Designing a minibinder for Trypanosoma actin-related protein 2/3 complex subunit 5

Target sequence: MSRMAPLLDKVENIPFPNLTFPHIRNIASELVTMGASDADIERELTSLTSQQQDTLMKVLYCCLEHDSKSSSTYFRWHAKLYALVGPGSITRVLTEKKV

Starting binder: MERIRRLIRRTRRLKRILERALEDAEEEDETIRRWVRREMKVLKVMERYIRRLAREGESDEVIISRFVYHWENIGPEELEELLEDED

Every structure and binding outcome here is a prediction from modeled complexes, not a measurement.

The first candidate makes Arg13Val, Leu18Met and Ala25Asn in the binder's first helix, and predicted binding neither gains nor loses. Val13 gives up arginine's salt bridge to target Glu65, while Met18 reaches target Phe75 as well as Tyr61, and Asn25 hydrogen-bonds to target Ser71 and Ser72. The changes may offset each other. The starting design remains the incumbent, the best so far and the base for the next swaps.

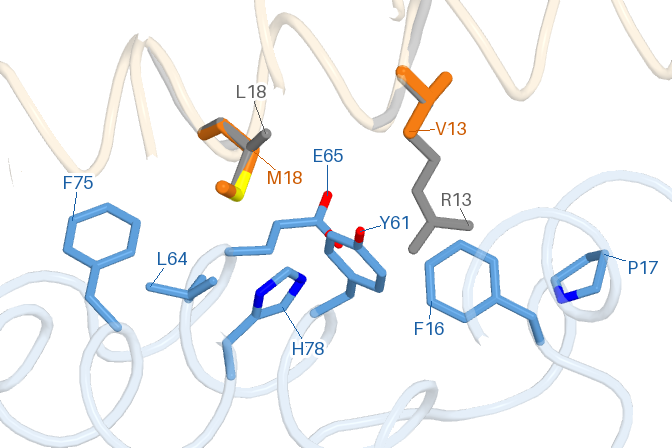
Leu18Met and Arg13Val near target Tyr61, Phe75 and Glu65, with old side chains gray, new ones orange and target residues blue. In every panel, a dashed line is a polar contact in that particular model; a bond that most other predictions lack is treated as absent in the text.

Introducing Glu39Leu, Ile64Glu and Glu72Leu keeps the predicted affinity about the same. In the second helix, Leu39 trades hydrogen bonds to target Tyr61 and His78 for nonpolar contact with His78 and Tyr82. In the third, Leu72 drops a hydrogen bond to target Thr91, and position 64 stays peripheral. Those bonds seem replaceable.

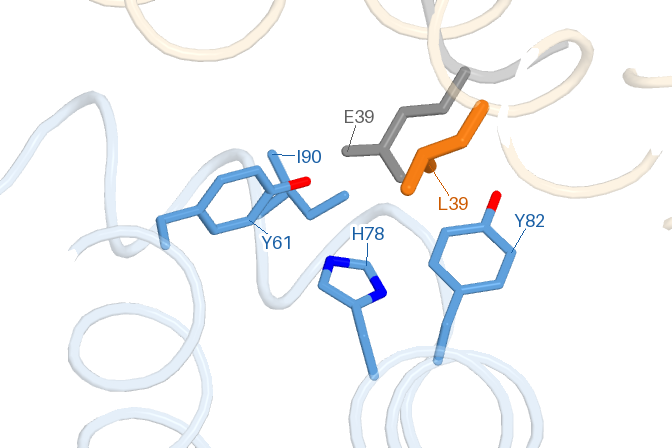
Glu39Leu beside target Tyr61, His78 and Tyr82.

If you make Glu27His and Leu43Trp, modeled binding goes down. Loop position 27 contributes little either way. Trp43 reaches target Ile90, but binder Ala21 loses its backbone hydrogen bond to target Ser71, and binder Trp35 leaves target His78. The large ring may be nudging the helices out of place.

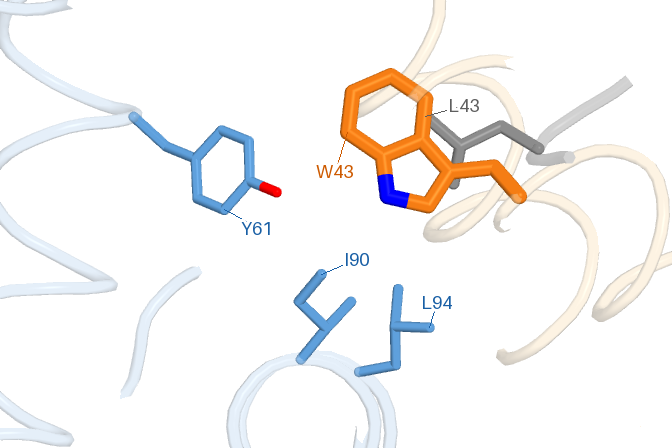
Leu43Trp with target Tyr61, Ile90 and Leu94.

Ile17Thr, Leu18Val and Glu39Lys together are a big step backward in predicted binding. No reliable complex emerges, so there are no new contacts to inspect. Binder Ile17 and Leu18 had covered target Leu64 and Tyr61, and shrinking both while reversing a nearby charge plausibly undermines that patch.

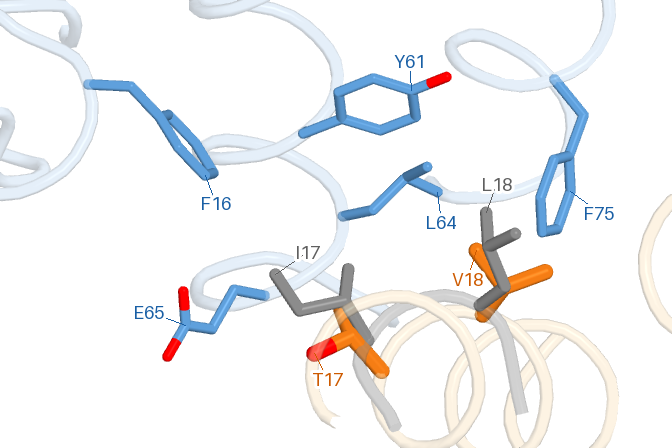
Ile17Thr and Leu18Val with target Tyr61, Leu64 and Glu65.

Introducing Arg13Lys and Phe67Tyr leaves computed affinity roughly unchanged. Lysine preserves the positive charge and the salt bridge to target Glu65. In the third helix, Tyr67 holds on to target Leu94 but lets go of Thr91 and Thr95, with no advantage to show for it.

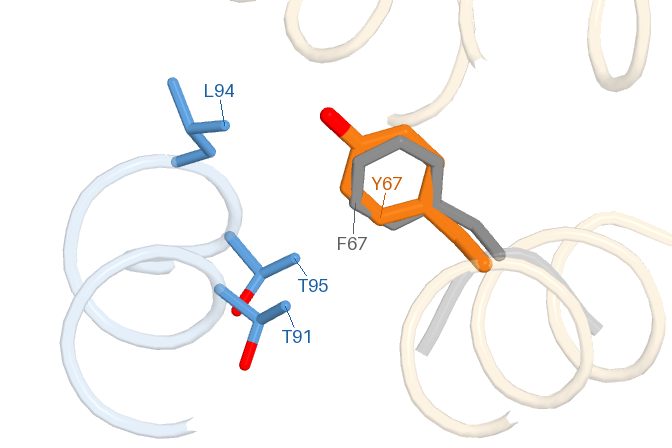
Phe67Tyr beside target Thr91, Leu94 and Thr95.

Make Arg13Met and Leu18Phe, and predicted binding falls. Met13 lies against target Phe16 and Pro17 without a salt bridge, and Phe18 spreads across target Tyr61, Leu64 and Phe75. Meanwhile, binder Glu39 loses its hydrogen bonds. Since valine at 13 was tolerated, crowding by the new ring is the likelier culprit.

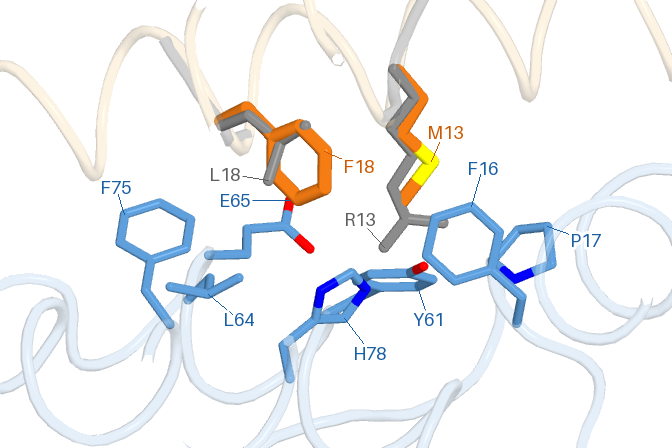
Leu18Phe and Arg13Met with target Phe16, Tyr61, Leu64 and Phe75.

In terms of modeled binding, Leu7Glu with Leu43Phe is a step back from the incumbent. Position 7, early in the first helix, turns from target Leu94 to Thr95, while Phe43 meets target Tyr61 and Ile90. A charge probably suits the greasy Leu94 poorly, though this is also another setback involving an aromatic at 43.

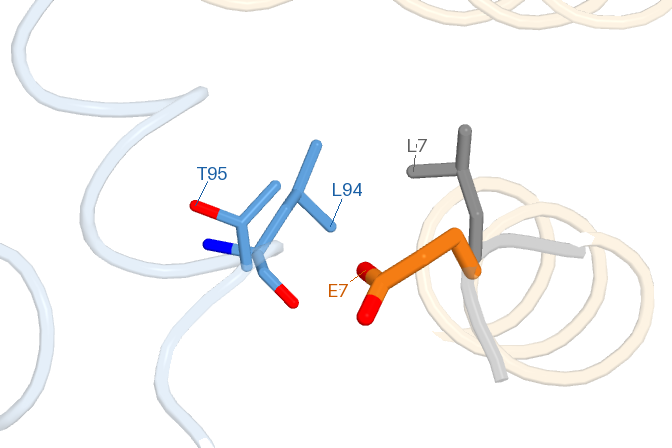
Leu7Glu next to target Leu94 and Thr95.

Introducing Arg10Trp and Glu39Phe sharply lowers the predicted affinity. Binder Arg10 had hydrogen-bonded to the target backbone at Leu94, Glu96, Lys98 and Val99, where a helix runs out into the tail. Tryptophan only rests against target Pro17 and Leu94. Phe39 reaches target His78, Tyr82 and Ile90, but binder Leu18 slips off target Tyr61. Added bulk seems a poor substitute for those backbone bonds.

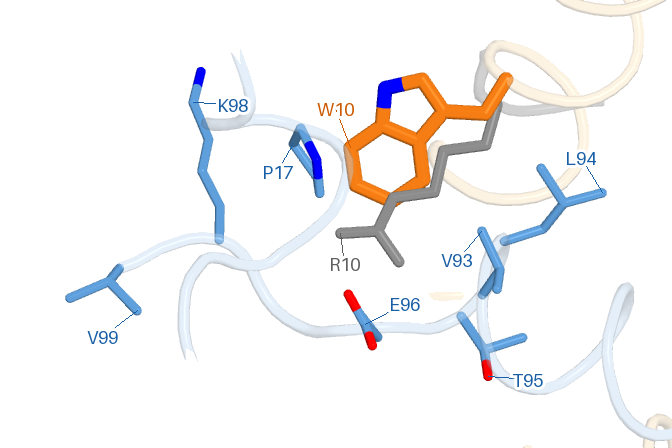
Arg10Trp with target Pro17, Leu94, Glu96, Lys98 and Val99.

If you make Ala21Gly, Asp24Ala and Ile64Val, computed binding stays put. Gly21 only grazes target Ser71 and Phe75, Ala24 touches target Ser68 without aspartate's hydrogen bond, and Val64 remains marginal. The far end of the first helix apparently tolerates trimming.

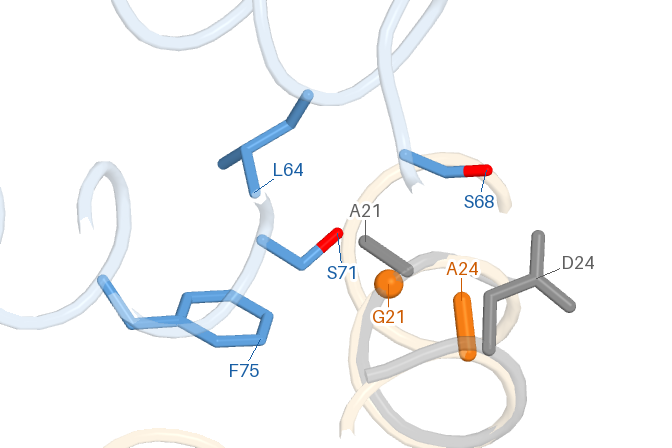
Ala21Gly and Asp24Ala near target Ser68, Ser71 and Phe75.

Arg13Phe with Leu43Gly is neither a gain nor a loss in predicted binding. Phe13 replaces the salt bridge with packing against target Phe16, Pro17 and Glu65, and Gly43 makes no lasting contact. Position 43 seems to accept less bulk more readily than more.

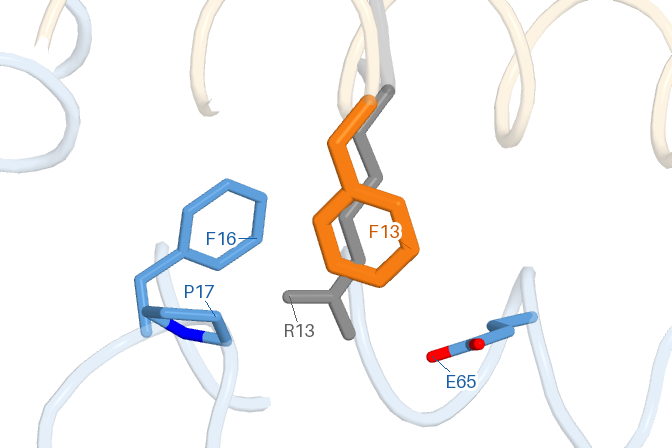
Arg13Phe against target Phe16, Pro17 and Glu65.

Introducing Arg13Asp and Leu14Asn lowers the modeled affinity. Asp13 loses touch with the target and may be repelled by its Glu65. Asn14 keeps target Tyr61 and Leu94 but loses Phe16, and a polar amide is probably a poor fit among these hydrophobic side chains.

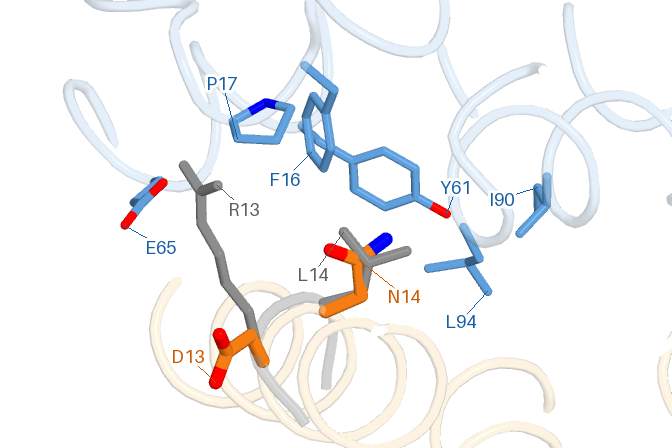
Leu14Asn and Arg13Asp with target Phe16, Tyr61, Glu65 and Leu94.

With Glu39Gln, Val68Ile and Glu86Val, predicted binding goes up. Neutral Gln39 leans on target Tyr82 instead of hydrogen-bonding to Tyr61 and His78. The longer Ile68, in the third helix, settles against target Thr95, while Val86 stays clear of the interface. Binder Thr11 and Ile17 also pick up target Leu94 and Tyr61, respectively. Snugger packing may explain the gain, though no single swap can claim it. All three carry forward into the new incumbent.

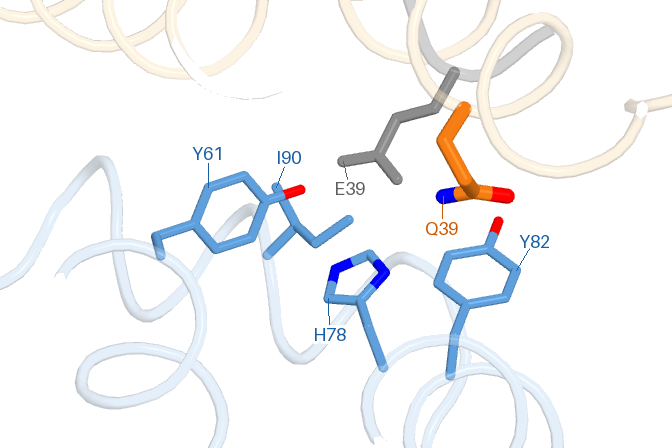
Glu39Gln beside target Tyr61, His78 and Tyr82.

Ile17Pro, Ala21Leu and Ala25Ser amount to a large predicted step backward, with no dependable bound arrangement. Proline likely disrupts the first helix where Ile17 met target Phe16, Tyr61, Leu64 and Glu65. Leucine may also be too big for alanine's place against target Leu64 and Phe75.

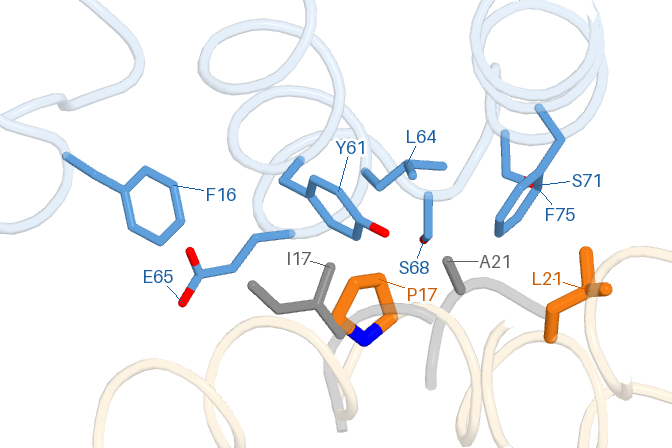
Ile17Pro and Ala21Leu with target Tyr61, Leu64 and Phe75.

Introducing Leu7Trp, Leu18Asn and Ala21Thr greatly lowers the computed affinity. Trp7 merely brushes target Leu94 and Thr95, Asn18 abandons target Tyr61, and Thr21 keeps target Phe75 but loses Leu64 and Ser71. The first helix appears to loosen along its length.

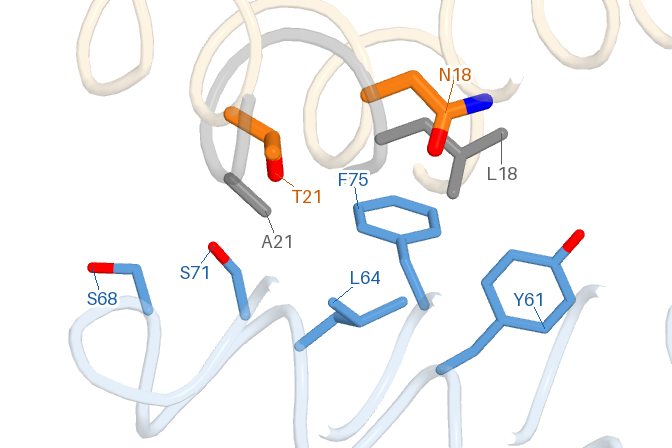
Ala21Thr and Leu18Asn with target Tyr61, Leu64, Ser71 and Phe75.

If you make Glu27Gln and Met46Leu, predicted binding drops steeply. In this incumbent, Glu27 hydrogen-bonds to target Ser72, and Met46, in the second helix, stretches to target Pro87, Ile90 and Thr91. The replacements lose all of these. Branched leucine may lack methionine's reach and flexibility.

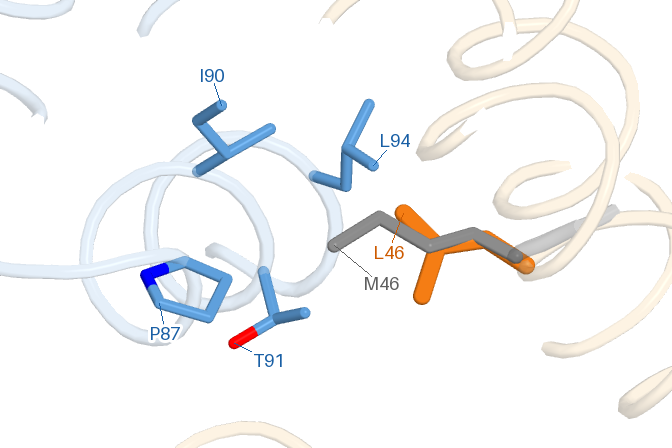
Met46Leu with target Pro87, Ile90, Thr91 and Leu94.

For modeled binding, Arg10His, Glu72Phe and Leu79Lys are a major step backward. Histidine seems too short to make arginine's bonds to the target backbone at Leu94 and Glu96. Phe72 forfeits the salt bridge that Glu72 now forms with target Arg92, and position 79, in the fourth helix, had little contact to lose. Both polar anchors vanish together, so their costs cannot be separated.

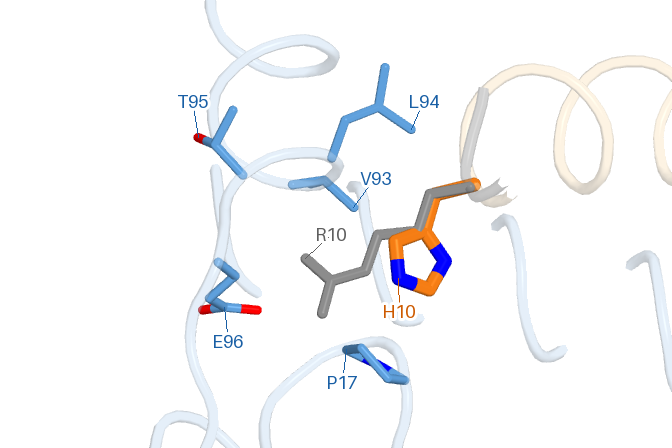
Arg10His near target Pro17, Leu94 and Glu96.

Introducing Trp35Tyr and Glu72Asp raises the predicted affinity. Tyr35, in the second helix, retains tryptophan's packing with target His78, Ala79 and Tyr82, and adds hydrogen bonds to the side chain and backbone of His78. Asp72 keeps the salt bridge to target Arg92, and binder Arg3 and Leu7 now engage target Val99. Tyrosine's hydroxyl is an appealing explanation, though it is never tested alone. Both swaps join the incumbent.

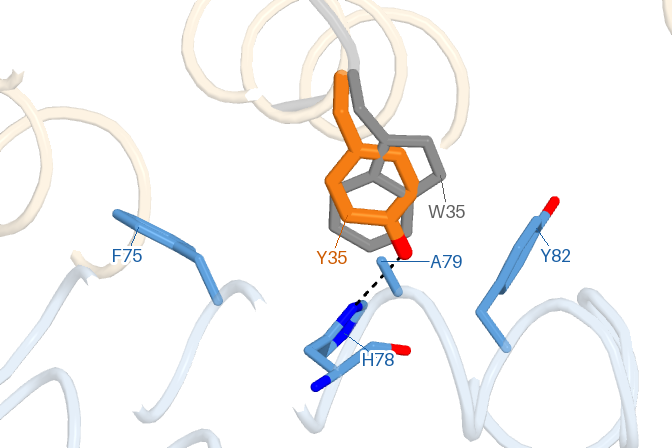
Trp35Tyr against target His78, Ala79 and Tyr82.

Make Glu27Arg and Ile64Val, and computed binding holds about level. Arg27 loses the hydrogen bond to target Ser72, and the shorter Val64 recedes from target Thr95. Neither contact looks essential, which points to Met46Leu as the likelier cause of the earlier drop with Glu27Gln. The incumbent stays.

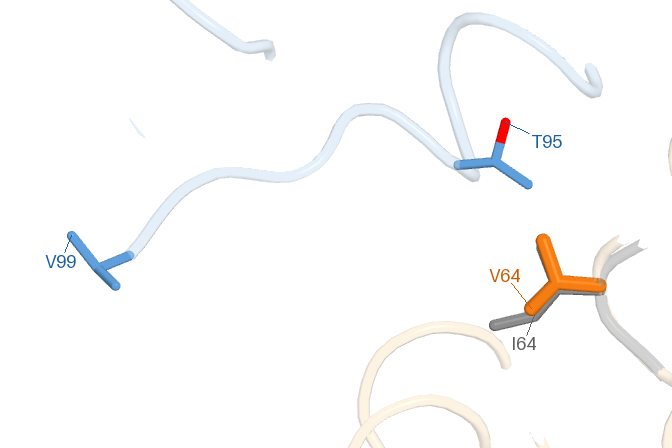
Ile64Val near target Thr95 and Val99.

The best design overall carries Trp35Tyr, Glu39Gln, Val68Ile, Glu72Asp and Glu86Val. It is predicted to bind far better than the start, with a confidently modeled interface.

Final binder: MERIRRLIRRTRRLKRILERALEDAEEEDETIRRYVRRQMKVLKVMERYIRRLAREGESDEVIISRFIYHWDNIGPEELEELLEDVD

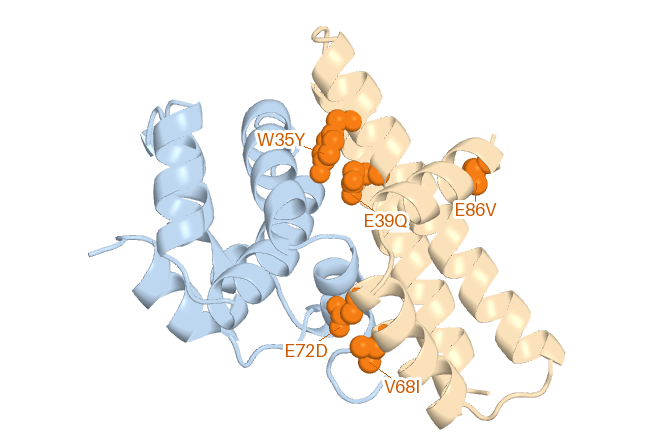
The final complex, with the target pale blue, the binder pale orange and the changed side chains as orange spheres.

The predictions favor a binder whose first helix lays medium-sized hydrophobic side chains, Leu7, Leu14, Ile17 and Leu18, across target Phe16, Tyr61, Leu64 and Leu94. They favor arginine at 10 to grip the backbone around target Leu94 and Glu96, and a small residue at 21. On the second helix, Tyr35 and neutral Gln39 suit target His78 and Tyr82, while flexible Met46 reaches Pro87, Ile90 and Thr91. On the third, Phe67, Ile68 and Trp71 cover the target surface from Pro87 to Thr95, and an acid at 72 pairs with target Arg92.

Binder positions 24, 27 and 64 look forgiving, as does 13 apart from aspartate. Because swaps came in groups, the warnings are inferences: avoid replacing Arg10 or Met46, putting polar residues or proline in the first helix's hydrophobic stripe, enlarging Ala21, or adding aromatic bulk at 18 or 43.